How mutations changed a designed minibinder against the UPF0386 protein HNE_3437

Target, the UPF0386 protein HNE_3437 from Hyphomonas neptunium (the sequence may be one domain of it): MDISRAEQRILHLLAQGGRIDLVRDEAGKLTDAHCYSRDGWRYTGLDMALFRKLKRRRTIASERGQPYRITRRGLQLVRSQPDNC

Starting design, a minibinder of 68 residues: MTDEELKAALERLGAELARRAAEDEDYDSDEIRWAMRAIRQGPEGLREAKEWFRKNYPALFREFFPNL

Computed backbone of the complex, before any changes:
């Protein structure tokens, strides 16, 4: 397991159907990233440093410009947890 | 504006964003790459890319498309 507890919490939420929405200024520059559970609760433990780290590890991705979701690589990391879920 | 003119303009806008993303992590190179691919995938992809740029880069979009 090569991910921090903070990364693991985010990936776990995404594996359950959550998403990450990006916030941008008018120039299109990223200013924030908001993590939501499947039920729409905002998880406040995500910041831009953590978002960039998850993206660099290829554990999250966006398709067709949609919100970020967990990748197959991210699912594999979550599944290697000591508990089965 | 023709689809060819739109495609050329979006390619220029995407190239500018790609330049910015090379120097600044706050520009998302993965989404920019997706949008550049979409431009090449026919009329539906072109339309999708246009709306994505308009929504996510409105100031730059206005600069390239002042009448839209």

The site on the target was a mixed surface. Strands supplied Leu22 and Arg24, a helix supplied Arg52 and Lys55, and loops supplied Glu26 to Leu30, Ser62, Arg64 to Gln66, and Tyr68. Much of it was positively charged, through Arg24, Lys29, Arg52, Lys55 and Arg64, while Gly28 and Gly65 offered no side chains. The binder had an acidic stretch, Asp24 to Glu31, running from a loop into its second helix. Every structure and every binding effect described here was computed; none was measured in a laboratory. For the starting design, the model could not settle on a way for the binder to sit on the target, so there were no dependable contacts to describe at the outset. Each mutant was compared with the best design so far, and its mutation was carried forward only if it ranked better.

The first mutant carried D24N, in the loop between the binder's first and second helices. It ranked about level with the starting design, so the mutation was not kept. Asparagine is close to aspartate in size but has no negative charge, which could matter beside a basic target. Neither version was placed reliably, however, so the contacts could not show whether that charge was being used.

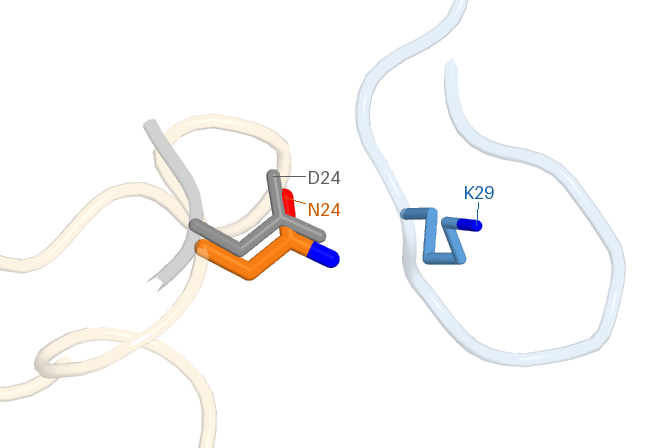
Close-up of D24N, with the old side chain in gray, the new one in orange and the target's Lys29 in blue. Only one of the repeated predictions is pictured each time, with dashes for its possible hydrogen bonds; the discussion ignores those that don't recur across predictions.

The next mutant, S29D, changed the start of the binder's second helix. The model predicted essentially no difference in binding, and the best design so far remained the starting one. The mutation replaced a small polar side chain with a negatively charged one, which might be expected to suit a basic surface. With no trustworthy placement before or after, that idea went untested.

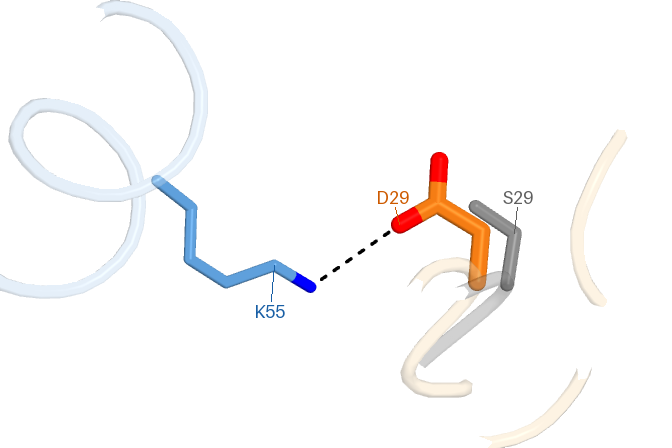
Close-up of S29D, with the target's Lys55.

Y27I followed, in the same binder loop as Asp24. Its predicted effect was neutral, and it was not carried forward. Isoleucine keeps a greasy side chain but gives up tyrosine's aromatic ring and hydroxyl group. No contact could be assigned to either residue, so the result did not show whether the ring was useful.

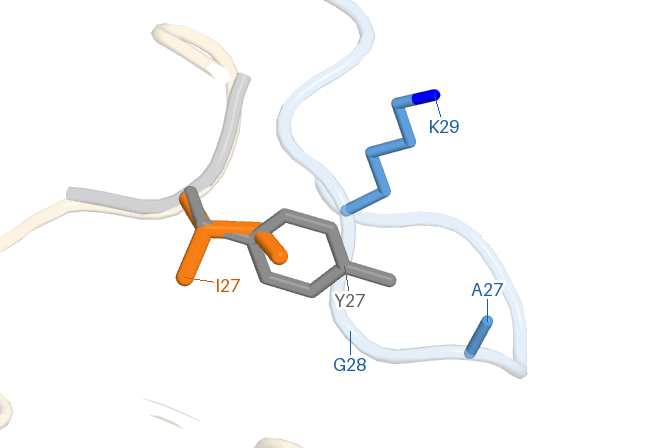
Close-up of Y27I, with the target's Ala27, Gly28 and Lys29.

In N56Q, the mutation lay in the binder's third helix. The mutant was about as likely to bind as the starting design, by the model, and the original asparagine stayed. Both side chains end in the same amide group, and glutamine is simply longer. So mild a swap might well have little effect, though again neither structure was settled enough to check.

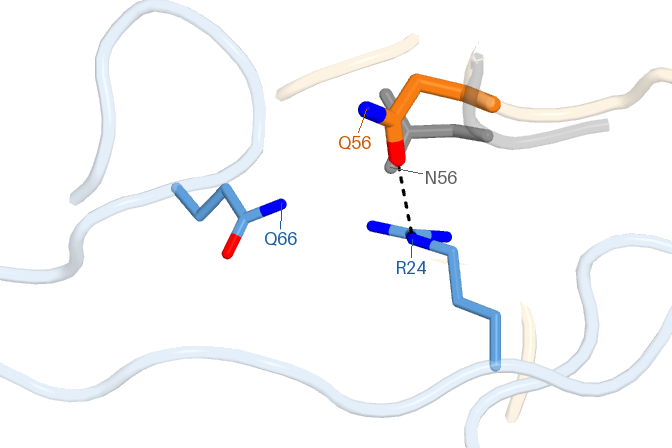
Close-up of N56Q, with the target's Arg24 and Gln66.

S29A returned to the start of the second helix, this time removing serine's hydroxyl group. It was expected to leave affinity about where it was, and was set aside. Neither the added charge of S29D nor the loss of polarity here had shifted the ranking. Without a reliable placement, that says little about what residue 29 would do in a well-formed interface.

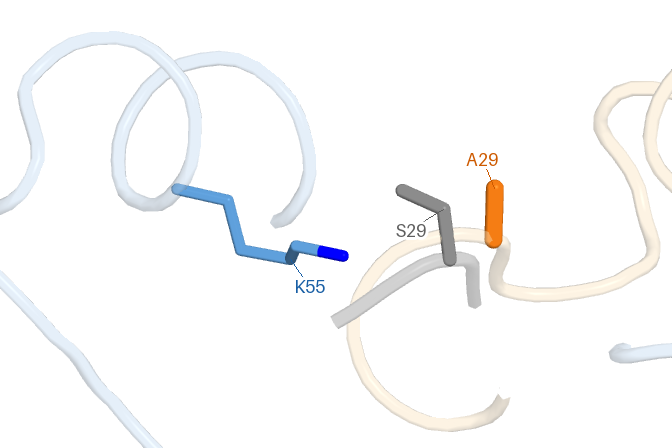
Close-up of S29A, with the target's Lys55.

D28Q exchanged a charged loop residue for a longer, neutral one. The mutant ranked neither better nor worse in any meaningful way, and aspartate was retained. A neutral amide can still form hydrogen bonds but cannot form a salt bridge. Whether this position needed a salt bridge could not be judged, because no contacts were dependable in either version.

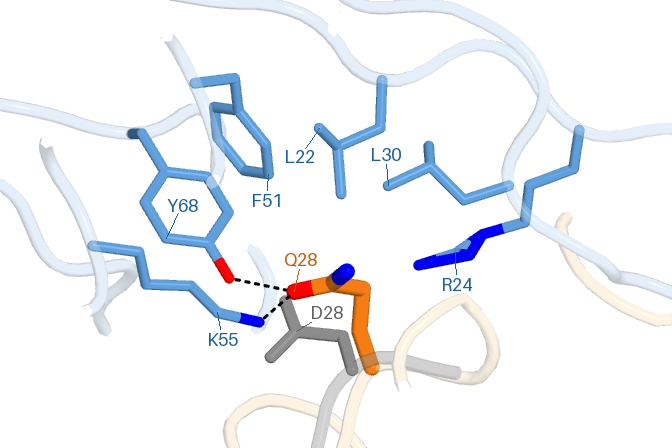
Close-up of D28Q in the starting design, with the target's Leu22, Arg24, Leu30, Phe51, Lys55 and Tyr68.

R20M altered the binder's first helix, near its end. No real change in binding was predicted, and the starting design was still the best design so far. Methionine removes a positive charge, which might ease repulsion from a basic target, but no such benefit appeared in the ranking. The contacts offered no explanation.

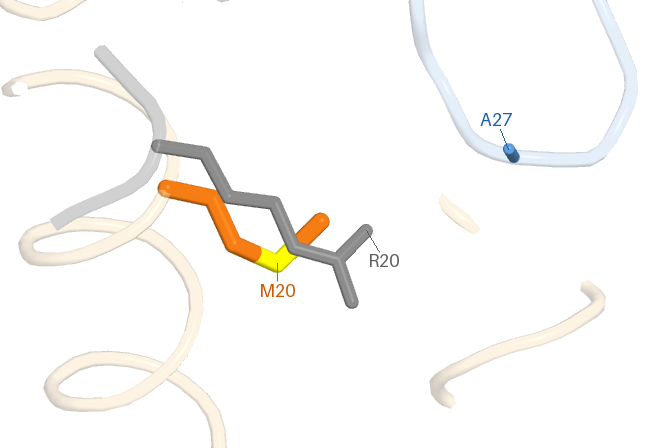
Close-up of R20M, with the target's Ala27.

E31Q changed a residue in the binder's second helix from a charged acid to its neutral amide counterpart. This mutant was far more likely to bind, by the model, and became the best design so far. The binder now had a confident placement. Gln31 hydrogen-bonded to the target's Arg24 and Ser62, its side chain also bonded to the backbone of Gly65 and Gln66, and it packed against Ser62 and Gly65. A likely reason is that a neutral amide, able both to donate and to accept hydrogen bonds, suited this mixed polar pocket better than a carboxylate did.

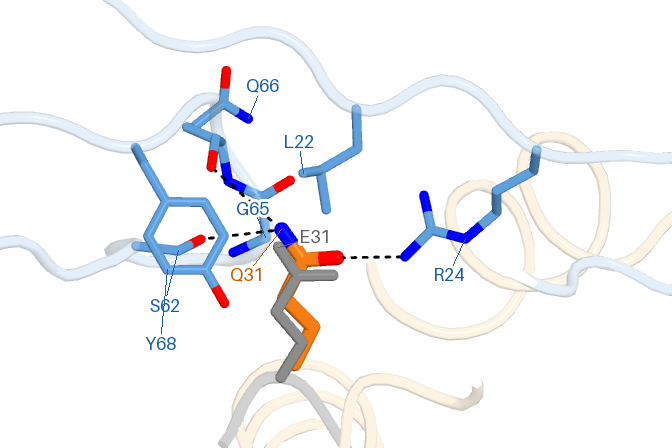
Close-up of E31Q, with the target's Leu22, Arg24, Ser62, Gly65, Gln66 and Tyr68.

D28Q was then tried again, now alongside Gln31. This time the mutant ranked worse, and Asp28 was kept. In the best design so far, Asp28 formed a salt bridge with the target's Lys55 and a hydrogen bond to Tyr68. Gln28 still hydrogen-bonded to both, but the salt bridge was gone. Elsewhere the binder's Asp30 gained a hydrogen bond to Tyr68, and its Tyr57 gained a hydrogen bond to Arg24 and packed against it. Those gains did not make up the difference, perhaps because the lost charge pairing mattered more.

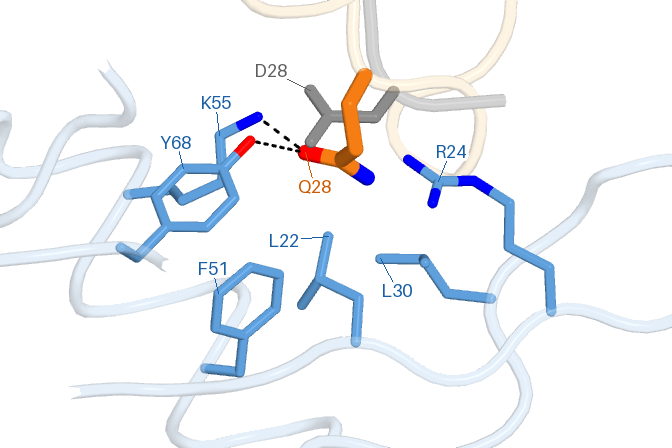
Close-up of D28Q in the design carrying Gln31, with the target's Leu22, Arg24, Leu30, Phe51, Lys55 and Tyr68.

D26P placed a proline in the acidic loop. The predicted effect was strongly negative, and the mutation was rejected. Asp26 had formed a salt bridge with the target's Arg52, packed against Lys29 and paired backbone to backbone with Leu30. With proline, the model no longer found a dependable placement. Proline has no charge to offer Arg52, which probably contributed, although its stiff backbone may have mattered too.

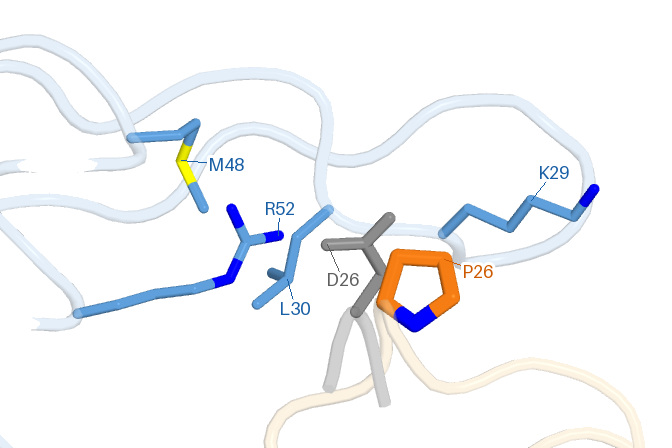
Close-up of D26P, with the target's Lys29, Leu30, Met48 and Arg52.

Q31W put a large aromatic side chain where Gln31 had been. The mutant ranked far worse, so glutamine stayed. The hydrogen bonds to Arg24, Ser62 and the backbone of Gly65 and Gln66 could no longer be relied on, because the confident placement itself was lost. Tryptophan is much bulkier and cannot replace that set of polar contacts, which is a reasonable explanation for the drop.

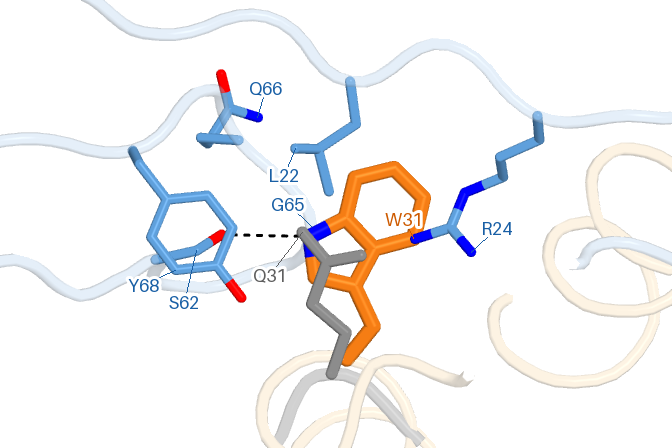
Close-up of Q31W, with the target's Leu22, Arg24, Ser62, Gly65, Gln66 and Tyr68.

W34M lay one turn further along the same helix. It was expected to reduce affinity by a large margin, and was not carried forward. Trp34 had packed against the target's Arg64 and Gly65, whereas the methionine mutant had no confident placement. Methionine is also hydrophobic, so greasiness alone was apparently not enough; the broad aromatic surface may have been what counted.

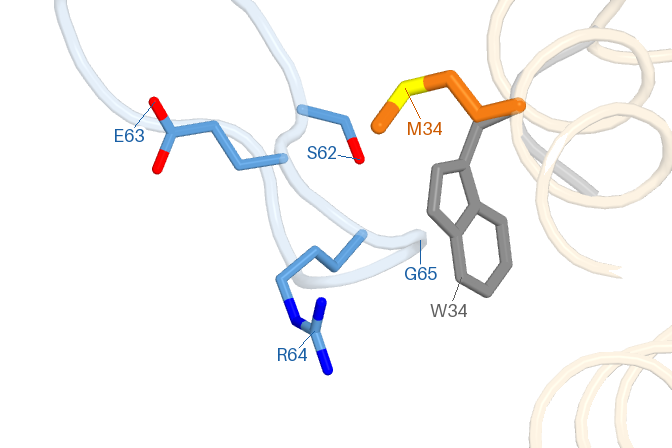
Close-up of W34M, laid onto the earlier design's pose, with the target's Ser62, Glu63, Arg64 and Gly65.

M36R exchanged a hydrophobic residue for a positively charged one, again in the second helix. The mutant ranked better and became the best design so far. Yet neither Met36 nor Arg36 made a steady contact with the target. The visible change was at the binder's Asp30, which gained a salt bridge with Lys55. That contact may have helped, but nothing in the structure showed how residue 36 would have brought it about.

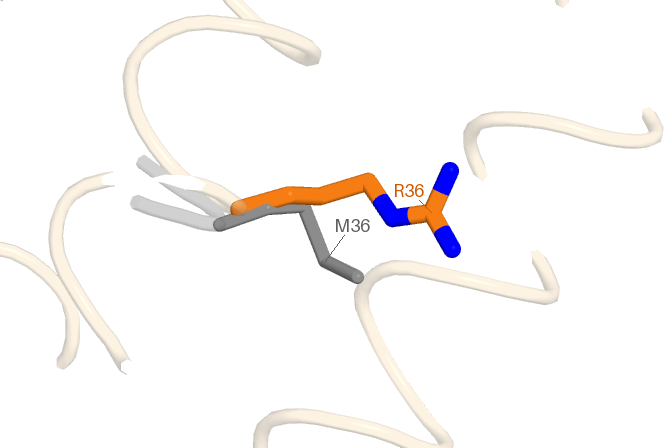
Close-up of M36R, where no target residue lies close enough to be drawn.

W34L tested Trp34 once more, now with Arg36 in place. By the model, this mutant was far less likely to bind, and tryptophan remained. The packing against Arg64 and Gly65 was lost along with the confident placement. Leucine, like methionine, is hydrophobic but not aromatic, so the two results together strengthened the inference that this position needed a ring.

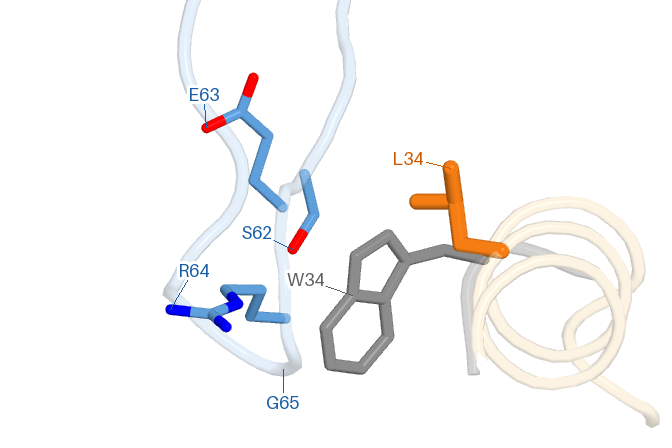
Close-up of W34L, with the target's Ser62, Glu63, Arg64 and Gly65.

Q31E restored the starting residue at position 31 while leaving Arg36 in place. The mutant ranked far worse, and Gln31 was kept. Its hydrogen bonds and packing disappeared with the confident placement. Glutamate is nearly the same size as glutamine, so the difference probably lay in the charge and the loss of the amide, even with a positively charged Arg24 nearby.

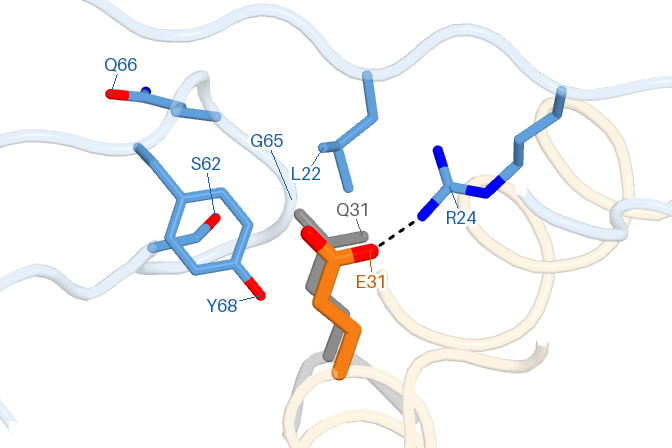
Close-up of Q31E, with the target's Leu22, Arg24, Ser62, Gly65, Gln66 and Tyr68.

W52F replaced one aromatic residue with a smaller one in the binder's third helix. It was predicted to enhance affinity, and the mutant became the best design so far. Trp52 had packed against Gly65 and hydrogen-bonded to its backbone; Phe52 kept the packing but not the hydrogen bond. The ring contact was therefore preserved, but the listed contacts do not explain why the ranking improved.

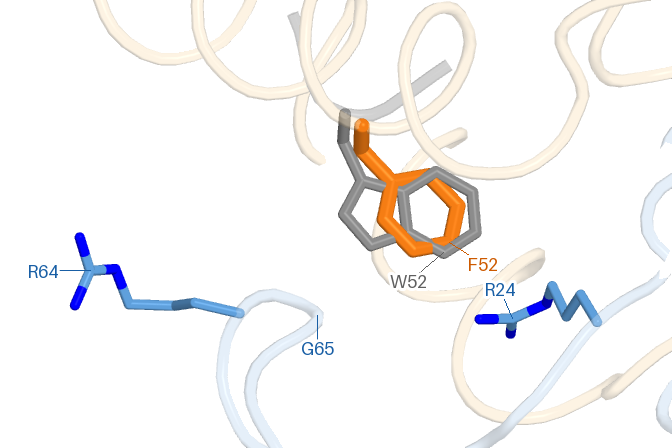
Close-up of W52F, with the target's Arg24, Arg64 and Gly65.

Q31S tried a short polar side chain at position 31. The predicted effect was strongly negative, and glutamine again stayed. Gln31 had hydrogen-bonded to Arg24 and Ser62 and packed against Ser62 and Gly65; Ser31 kept only the packing against Gly65. The binder's Asp28 gained a salt bridge with Arg24, but Asp30 lost its salt bridge with Lys55, and Trp34 and Phe52 lost their packing against Gly65. Serine was probably too short to hold the contacts that glutamine had made.

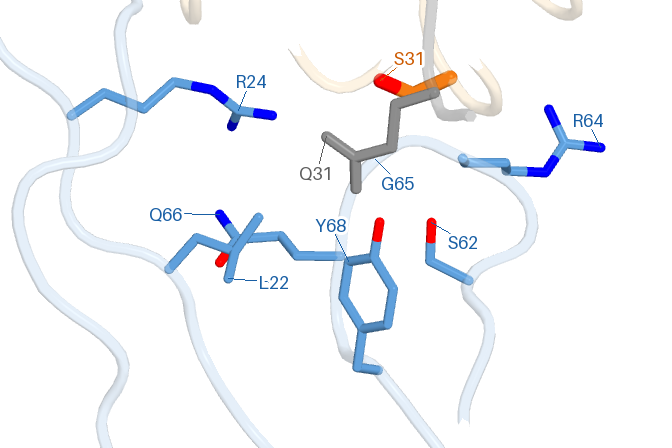
Close-up of Q31S, with the target's Leu22, Arg24, Ser62, Arg64, Gly65, Gln66 and Tyr68.

The overall best was the design carrying E31Q, M36R and W52F, which ranked far better than the starting design and had a confident predicted interface.

Best design: MTDEELKAALERLGAELARRAAEDEDYDSDQIRWARRAIRQGPEGLREAKEFFRKNYPALFREFFPNL

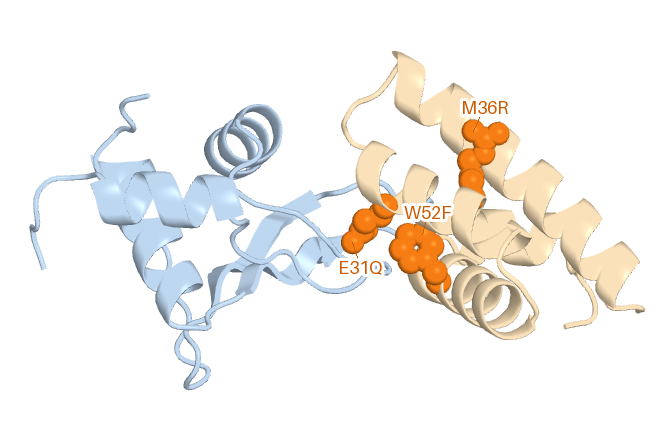
The whole complex of the best design, with the target in pale blue, the binder in pale orange and the side chains that differ from the start as orange spheres.

What this target wanted from a binder, according to the predictions, was a line of acidic side chains beside a neutral, polar anchor and a patch of aromatic packing. In the best design, Asp24 paired with the target's Lys29, Glu25 and Asp26 with Arg52, Asp28 and Asp30 with Lys55, and Glu48 with Arg64. The predictions favor keeping Asp28 charged, since glutamine ranked worse once the interface had formed, and avoiding proline at 26. The other acidic positions look suitable by charge, but they were not tested in a settled interface.

Position 31 favored glutamine most clearly: glutamate, tryptophan and serine all ranked far worse there. The side chain should be neutral, able to hydrogen-bond, and long enough to reach Arg24 and Ser62. Position 34 favored tryptophan against Arg64 and Gly65, and methionine and leucine were poor substitutes. At 52, phenylalanine was preferred to tryptophan, while arginine was preferred to methionine at 36; the reasons for both remain uncertain. Asn56 and Tyr57 also touched the target, at Arg24 and Gly28, and Pro58 and Ala59 met Glu26. The early neutral results at 20, 24, 27, 29 and 56 should not be read as proof that those positions are unimportant, because they were obtained before the model had any confident placement to disturb.